User: Which surface of the target does this binder cover? The target is a bacterial polyketide cyclase, and the binder is an 83-residue minibinder.

Target sequence: MSQSEILNRYLSAKNAGNPDGVAACFTDDASVHDERNTHEGRAAIRAWSADAIKRYRLQSTLVELAAKDNILTAQIRVQGDFAGSPATLEHQFTLQDDLIRRLEIS

Starting binder: MEIRIRFDEDNDPEYHTAIADAIVAAVENGPQAFLDAGEDYEIVPSPPEPDPDEPGWYILRYTVKDGEERWVRVRLPVEVDED

Backbone model:
């Protein structure tokens, strides 16, 4: 099993509008950090994903991936109902036990 | 060991993560792992060729389920642990 399989599951669930599937990609104690907010735990991550999907109808495409050790750094083009779409944002995934322990979006 | 993969903007984005997973699998576990990881998508790769526009990068061509040929740019690990 490659370390990047979880990224495939994450983006597939996100693009399918499946916040339960998104949350399942994370460890119980995982966190998501974006520019302004931190979402800790699967329940908060599910809510974050559900809100973003509902509000913006997001579609995310992998543009570039750097894989080293347990860290995936992905450039992801996010397209949706927001000003400035599409935008390419860096997603840094820190993996633990084949799941996402920490996601940082900048 | 670091793998870098960059997709062309004109590629079919629905297969990007599957291709990335197959490439990572091949680097970690050899070329058969590429085929195993890509089996559900019927991904057929060509041997990597040096990218003339970006030194240190390679172009990997692939097809999916008899689809059109696509390209991905890959920077493979240059410092392999050779014991």
């Amino acid at each position: 099993m490659s370390q990047s399989e979880i990224l495939n599951r994450y983006l597939s669930a996100k693009n399918a509008g499946n916040p339960d599937g998104v949350a399942a990609c994370f460890t119980d104690d995982a966190s998501v950090h974006d520019e302004r907010n931190t979402h800790e735990g699967r329940a908060a991550i599910r809510a974050w994903s559900a809100d973003a999907i509902k509000r913006y109808r997001l579609q995310s495409t992998l543009v570039e991936l750097a894989a080293k050790d347990n860290i995936l750094t992905a450039q992801i083009r996010v397209q949706g109902d927001f000003a400035g779409s599409p935008a390419t944002l860096e997603h840094q995934f820190t993996l633990q036990d084949d799941l996402i322990r920490r996601l940082e979006i900048s | 060991m670091e793998i870098r993969i960059r997709f062309d903007e004109d590629n079919d984005p629905e297969y990007h993560t599957a291709i990335a997973d197959a490439i990572v699998a091949a680097v970690e576990n050899g070329p058969q792992a590429f085929l195993d990881a890509g089996e559900d998508y019927e991904i057929v790769p060509s041997p990597p060729e040096p990218d003339p526009d970006e030194p240190g990068w390679y172009i990997l061509r692939y097809t999916v389920k008899d689809g059109e040929e696509r390209w991905v740019r890959v920077r493979l690990p240059v410092e392999v642990d050779e014991d």

Advisor: It covers a strand and a neighbouring helix. The binder's first strand pairs with the target's strand through backbone hydrogen bonds, I3 to A67, I5 to L65 and F7 to V63. The binder's first helix lies against target S4, E5, N8, L11 and L62. All structures and binding effects here are computed predictions, not experimental measurements.

User: Say I introduce I3L+A25N into the binder. What happens to binding?

Advisor: Predicted binding stays put. L3 keeps the hydrogen bond to target A67, which needs only the backbone. In the helix, N25 rests against target S2 more fully than alanine does, while binder V24 loses that contact. The starting design remains the parent sequence, the best so far.

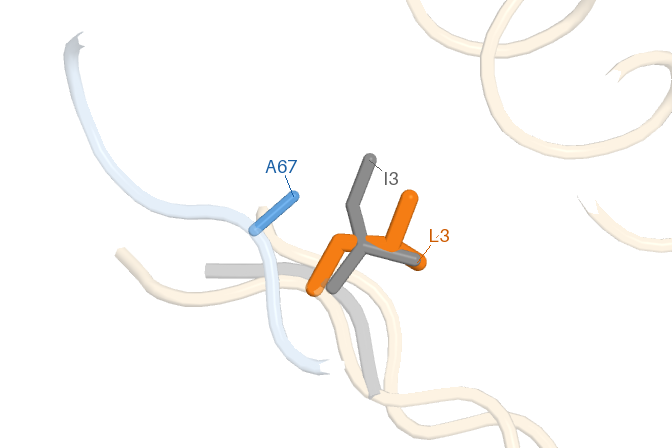
I3L beside target A67, with the old side chain gray, the new one orange and target residues blue. Only one of the repeated predictions is pictured each time, with dashes for its possible hydrogen bonds; the discussion ignores those that don't recur across predictions.

User: Does M1L+A20S hurt binding?

Advisor: Yes, predicted binding suffers badly, and no reliable complex emerges. In the parent sequence, M1 only brushes target A67, K68 and D69, while helix residue A20 grazes S4, L62 and L65. A hydroxyl may be unwelcome beside those leucines, but the two mutations are not separated.

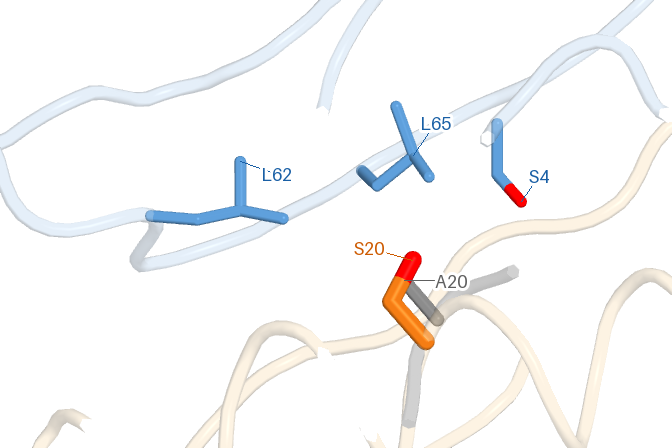
A20S with target S4, L62 and L65.

User: Assume F7Y+E9I is introduced. Is binding predicted to drop?

Advisor: Yes, steeply, leaving the binder's placement uncertain. F7 sits against target L62 and V63, and loop residue E9 just reaches target R77. Tyrosine may push a hydroxyl into a nonpolar spot, and isoleucine removes a charge that could attract the arginine. Either might be responsible.

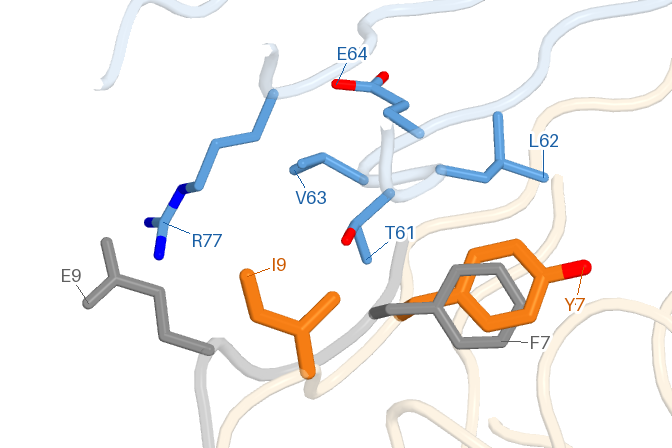
F7Y+E9I with target T61, L62, V63, E64 and R77.

User: Which direction does binding move with I3T+I5M?

Advisor: Far downward in the prediction, with no dependable binding position. Both isoleucines pair with the target's strand, and I5 also leans on target L65. Threonine is more polar and methionine more flexible, so the pair may weaken the support behind the binder's first strand.

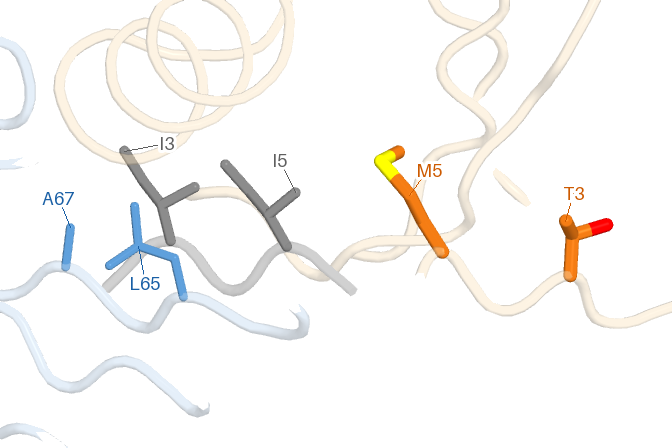
I3T+I5M laid onto the earlier design's pose, with target L65 and A67.

User: Would Y15F+D21V bind less well than the parent sequence?

Advisor: No, it is predicted to bind better. Binder D21 hydrogen-bonds to target S2, S4 and the backbone of E5, whereas V21 simply nestles against S4 and E5. Removing a negative charge beside a glutamate may outweigh those bonds. Binder T17 also trades its N8 hydrogen bond and L62 contact for a contact with L7, and binder E28 gains a bond to S2. Position 15, in a loop, has no lasting target contact either way, though it could still contribute. Both mutations enter the parent sequence.

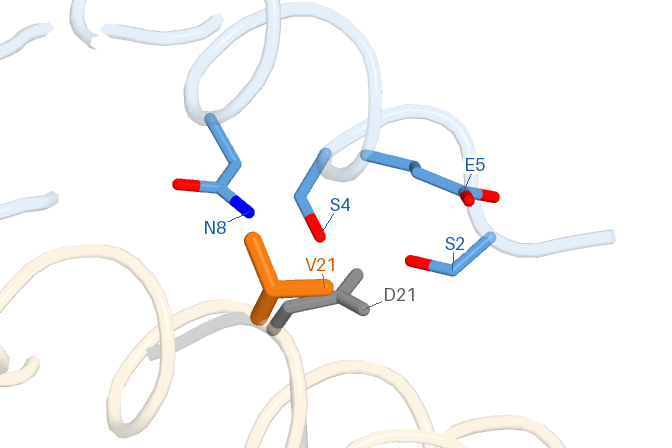
D21V with target S2, S4, E5 and N8.

User: Does binding get worse or better with A20S+V21A?

Advisor: Much worse, by the prediction, and no convincing complex forms. Alanine offers less surface than V21 for covering target S4 and E5, and serine again brings a hydroxyl near L62 and L65. Both designs containing A20S fare badly, which makes it a suspect, although it never appears alone.

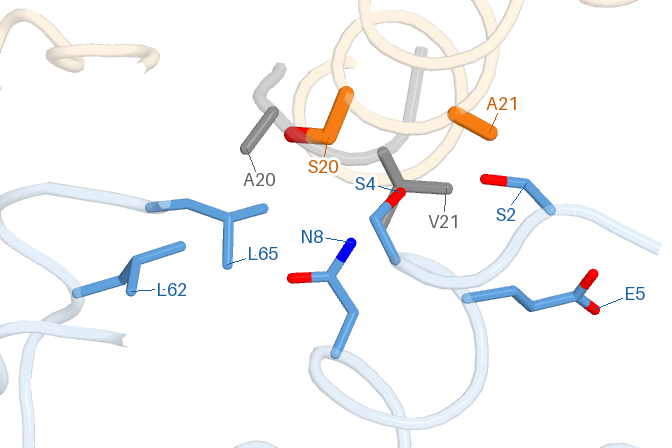
A20S+V21A with target S2, S4, E5, N8, L62 and L65.

User: Suppose I introduce A18I+A37V. What happens?

Advisor: Predicted binding increases. I18, in the first helix, only skims target N8, as the alanine does. V37, in the second helix, adds a faint contact with target E5. The larger nonpolar side chains may fill space around the helices, though such light contacts explain little. The parent sequence takes both.

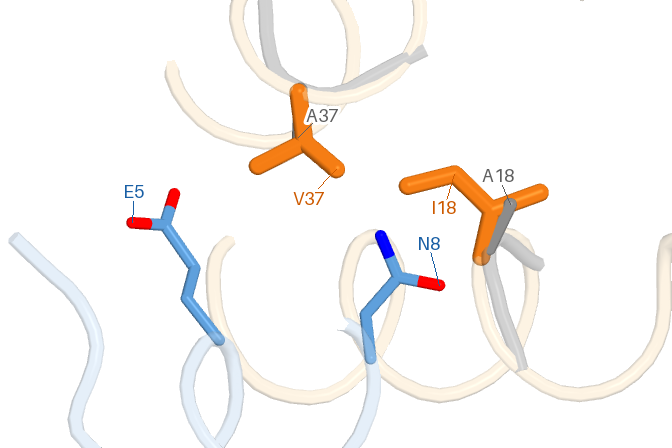
A18I+A37V with target E5 and N8.

User: Is A26G+W71R harmful to binding?

Advisor: No, it is actually predicted to help. Position 26 is in the binder's first helix and 71 in its fourth strand. Neither has a consistent target contact before or after, so the interface does not explain the gain. Both mutations carry forward.

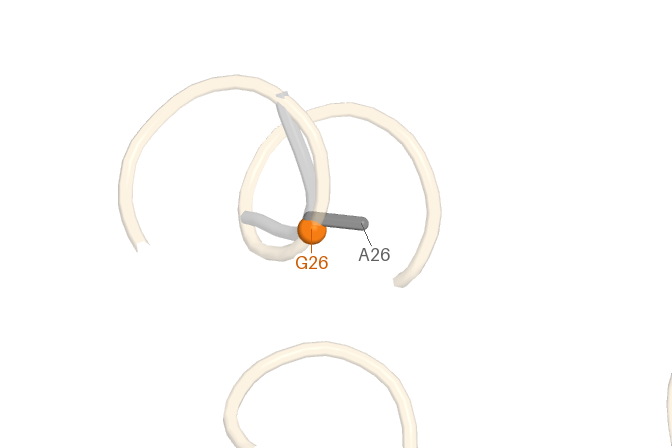
A26G, with no target residue close enough to draw.

User: With V74I, is binding predicted to drop?

Advisor: No, it is predicted to stay level. The mutation adds one carbon to a side chain in the binder's fourth strand, and neither version engages the target. The parent sequence keeps V74.

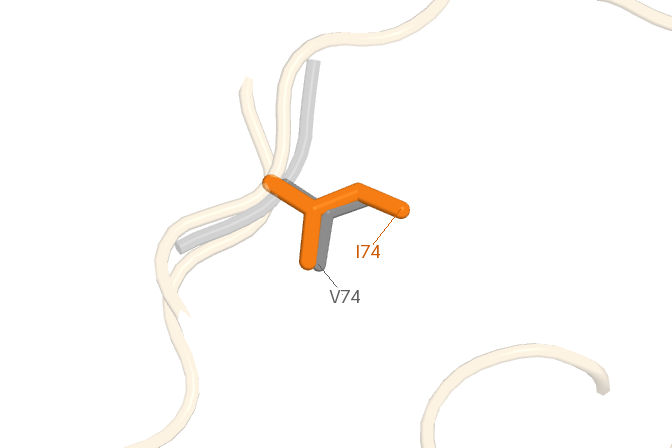
V74I, with no target residue near enough to show.

User: Which way does binding move with P77D?

Advisor: Upward, in the prediction. Binder position 77, also in the fourth strand, makes no stable target contact as either residue. Replacing proline frees a backbone NH and might steady the strand, but that is only an inference. D77 joins the parent sequence.

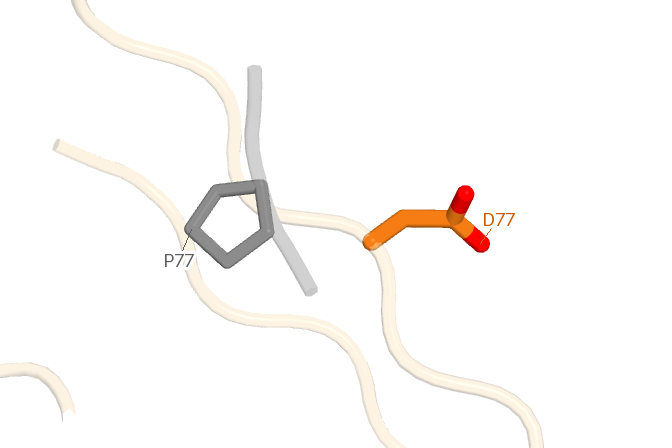
P77D, with the old binder laid onto the new pose and no target residue close enough to draw.

User: Would V44K+V74I bind less well than the parent sequence?

Advisor: No, it is expected to bind about as well. K44 adds a positive charge to the binder's second strand, but like the valine it finds no regular partner on the target, and neither does I74. Neither mutation is kept.

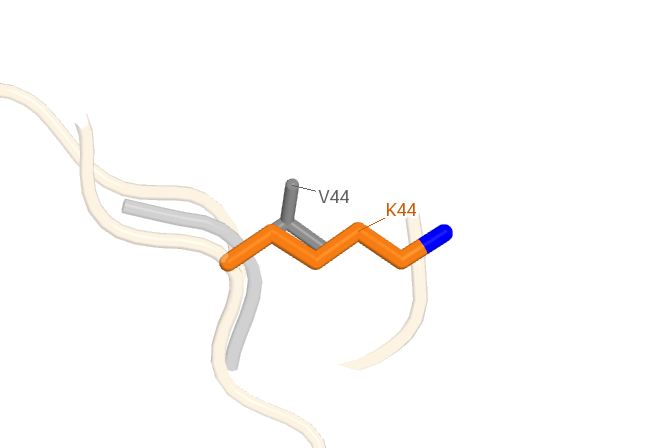
V44K, with no target residue within drawing range.

User: Is binding worse or better with D40S+Y41F?

Advisor: Most likely neither, according to the prediction. In the binder's second helix, D40 sits near the like charge of target E5, and Y41 touches and hydrogen-bonds to E5 and N8. S40 removes the repulsion, while F41 loses both bonds and touches only N8. The effects may cancel, or both may be small. The parent sequence is unchanged.

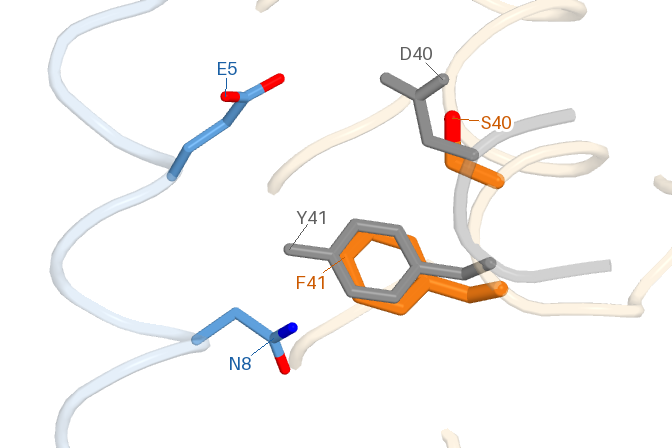
D40S+Y41F with target E5 and N8.

User: What happens if I introduce E2D+I18L?

Advisor: Predicted binding holds about steady. The shorter D2 still lies against target K68 and keeps a charge that suits lysine. L18 brushes target N8 as isoleucine does, though binder Y41 no longer presses against N8. These conservative mutations are not carried forward.

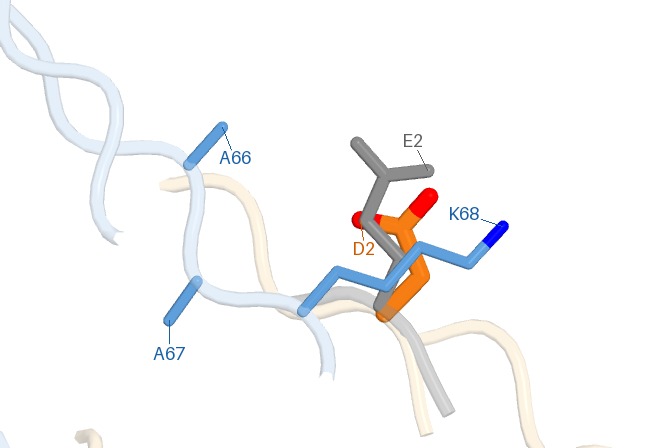
E2D with target A66, A67 and K68.

User: Does E2R+I3R hurt binding?

Advisor: Yes, predicted binding suffers severely, and the binder has no trustworthy placement. R2 would put a positive charge beside target K68, where both acids are tolerated. R3 puts a long, charged side chain on the residue that pairs with target A67. Repulsion, a disturbed strand or both could account for the loss.

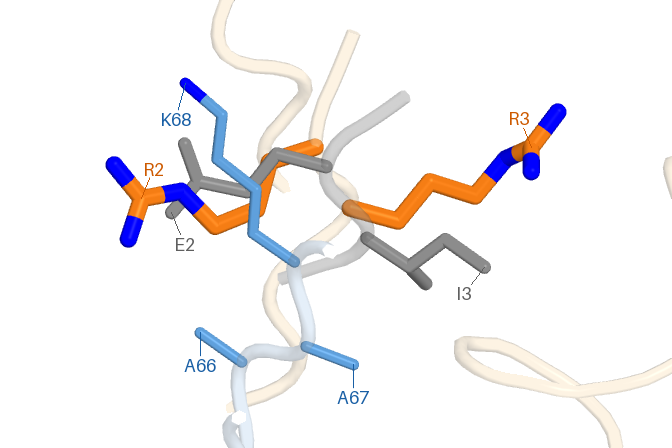
E2R+I3R with target A66, A67 and K68.

User: Assume E2D+F7L is introduced. Is a drop predicted?

Advisor: Yes, binding is predicted to drop. D2 still meets target K68, and binder L7 keeps the L62 contact and the backbone bond to V63. However, binder H16 loses its bond to the L62 backbone, and binder Y41 loses its E5 bond and its packing against N8. A new salt bridge from binder E9 to target R77 does not make up for it. Since E2D is tolerated alongside I18L, losing the aromatic ring is the likelier cause.

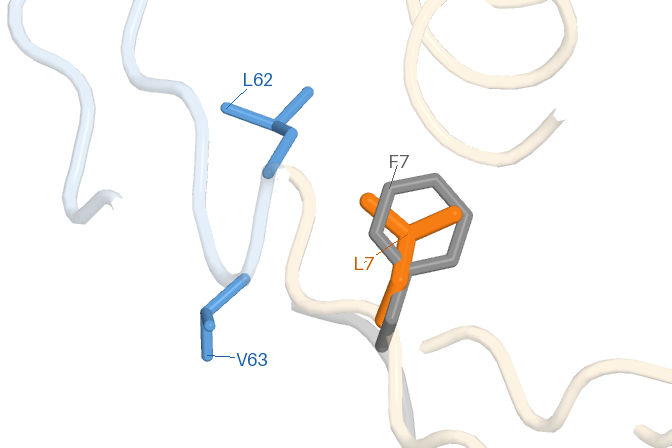
F7L with target L62 and V63.

User: Which direction does binding move with R6N+P13R?

Advisor: Sharply downward, as modelled. In the parent sequence, strand residue R6 lies against the oppositely charged target E64, and loop residue P13 rests on target T61. Neither replacement holds a target contact, and the binder shifts position. Both the arginine's reach and the proline's rigidity may matter.

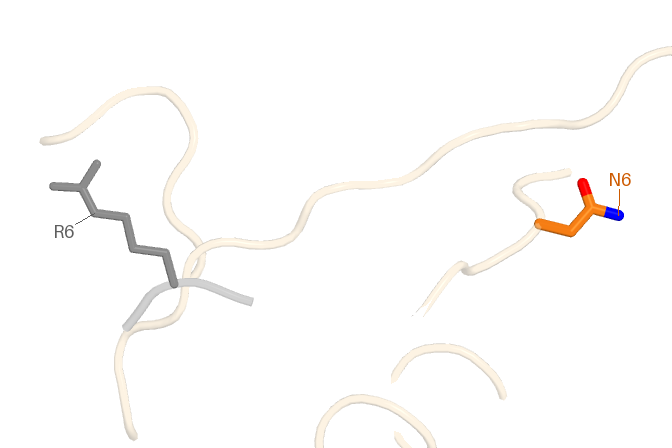
R6N, with the old binder laid onto the new pose and no target residue close enough to draw.

User: Would F7E+H16D bind less well than the parent sequence?

Advisor: Yes, far less well in the prediction, with no credible complex. Binder F7 and H16 both enclose target L62, and H16 hydrogen-bonds to its backbone. Two carboxylates probably make a poor cover for a leucine, and aspartate cannot ordinarily donate a hydrogen bond as histidine can.

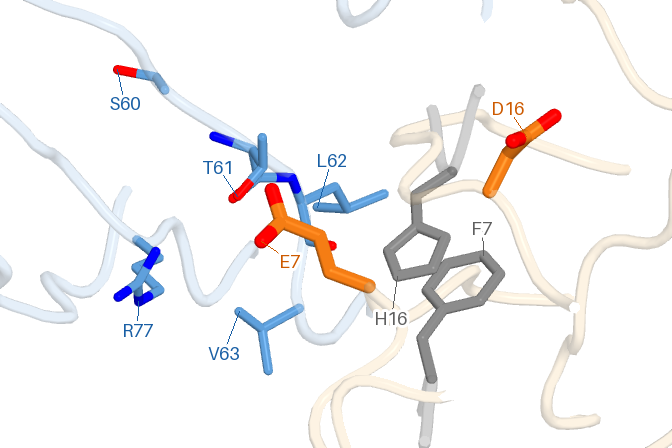
F7E+H16D laid onto the earlier design's pose, with target S60, T61, L62, V63 and R77.

User: Which design is best overall?

Advisor: The one carrying Y15F+A18I+D21V+A26G+A37V+W71R+P77D. It is predicted to bind far better than the starting design, and its interface is modelled with confidence.

Final binder: MEIRIRFDEDNDPEFHTIIAVAIVAGVENGPQAFLDVGEDYEIVPSPPEPDPDEPGWYILRYTVKDGEERRVRVRLDVEVDED

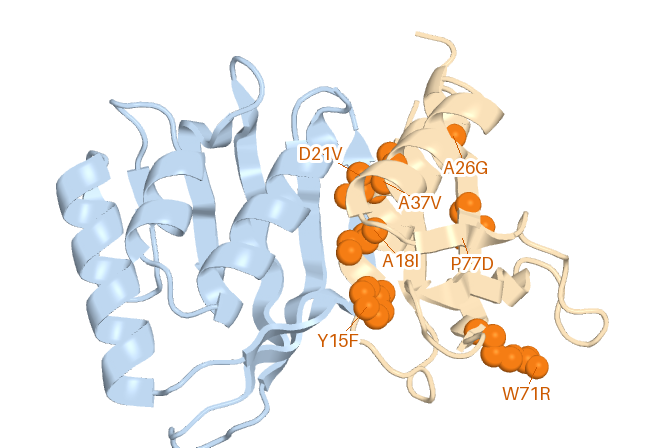
The whole final complex, with the target pale blue, the binder pale orange and side chains that differ from the start as orange spheres.

User: So what does this target want from a binder?

Advisor: The predictions favor an intact strand pairing, with binder I3, I5 and F7 bonded to the backbone of target A67, L65 and V63. They favor isoleucine or leucine at 3, isoleucine at 5, an acid at 2 beside target K68 and arginine at 6 beside E64. Around target L62 and T61, they favor keeping binder F7, H16, P13 and the small, nonpolar A20.

Against the target's helix, they favor binder T17 on L7, N8 and L11, with nonpolar V21 and V24 over S4. Binder Y41 bonds to E5 and N8, although phenylalanine is tolerated there together with S40. Some predicted gains come from positions off the interface and remain unexplained.

Most mutations come in pairs, so individual preferences are inferences. With that caution, the predictions argue against a positive charge facing target K68, an acid at binder position 21 beside target E5, polar replacements at binder position 3, and hydroxyls or charges crowding target L62.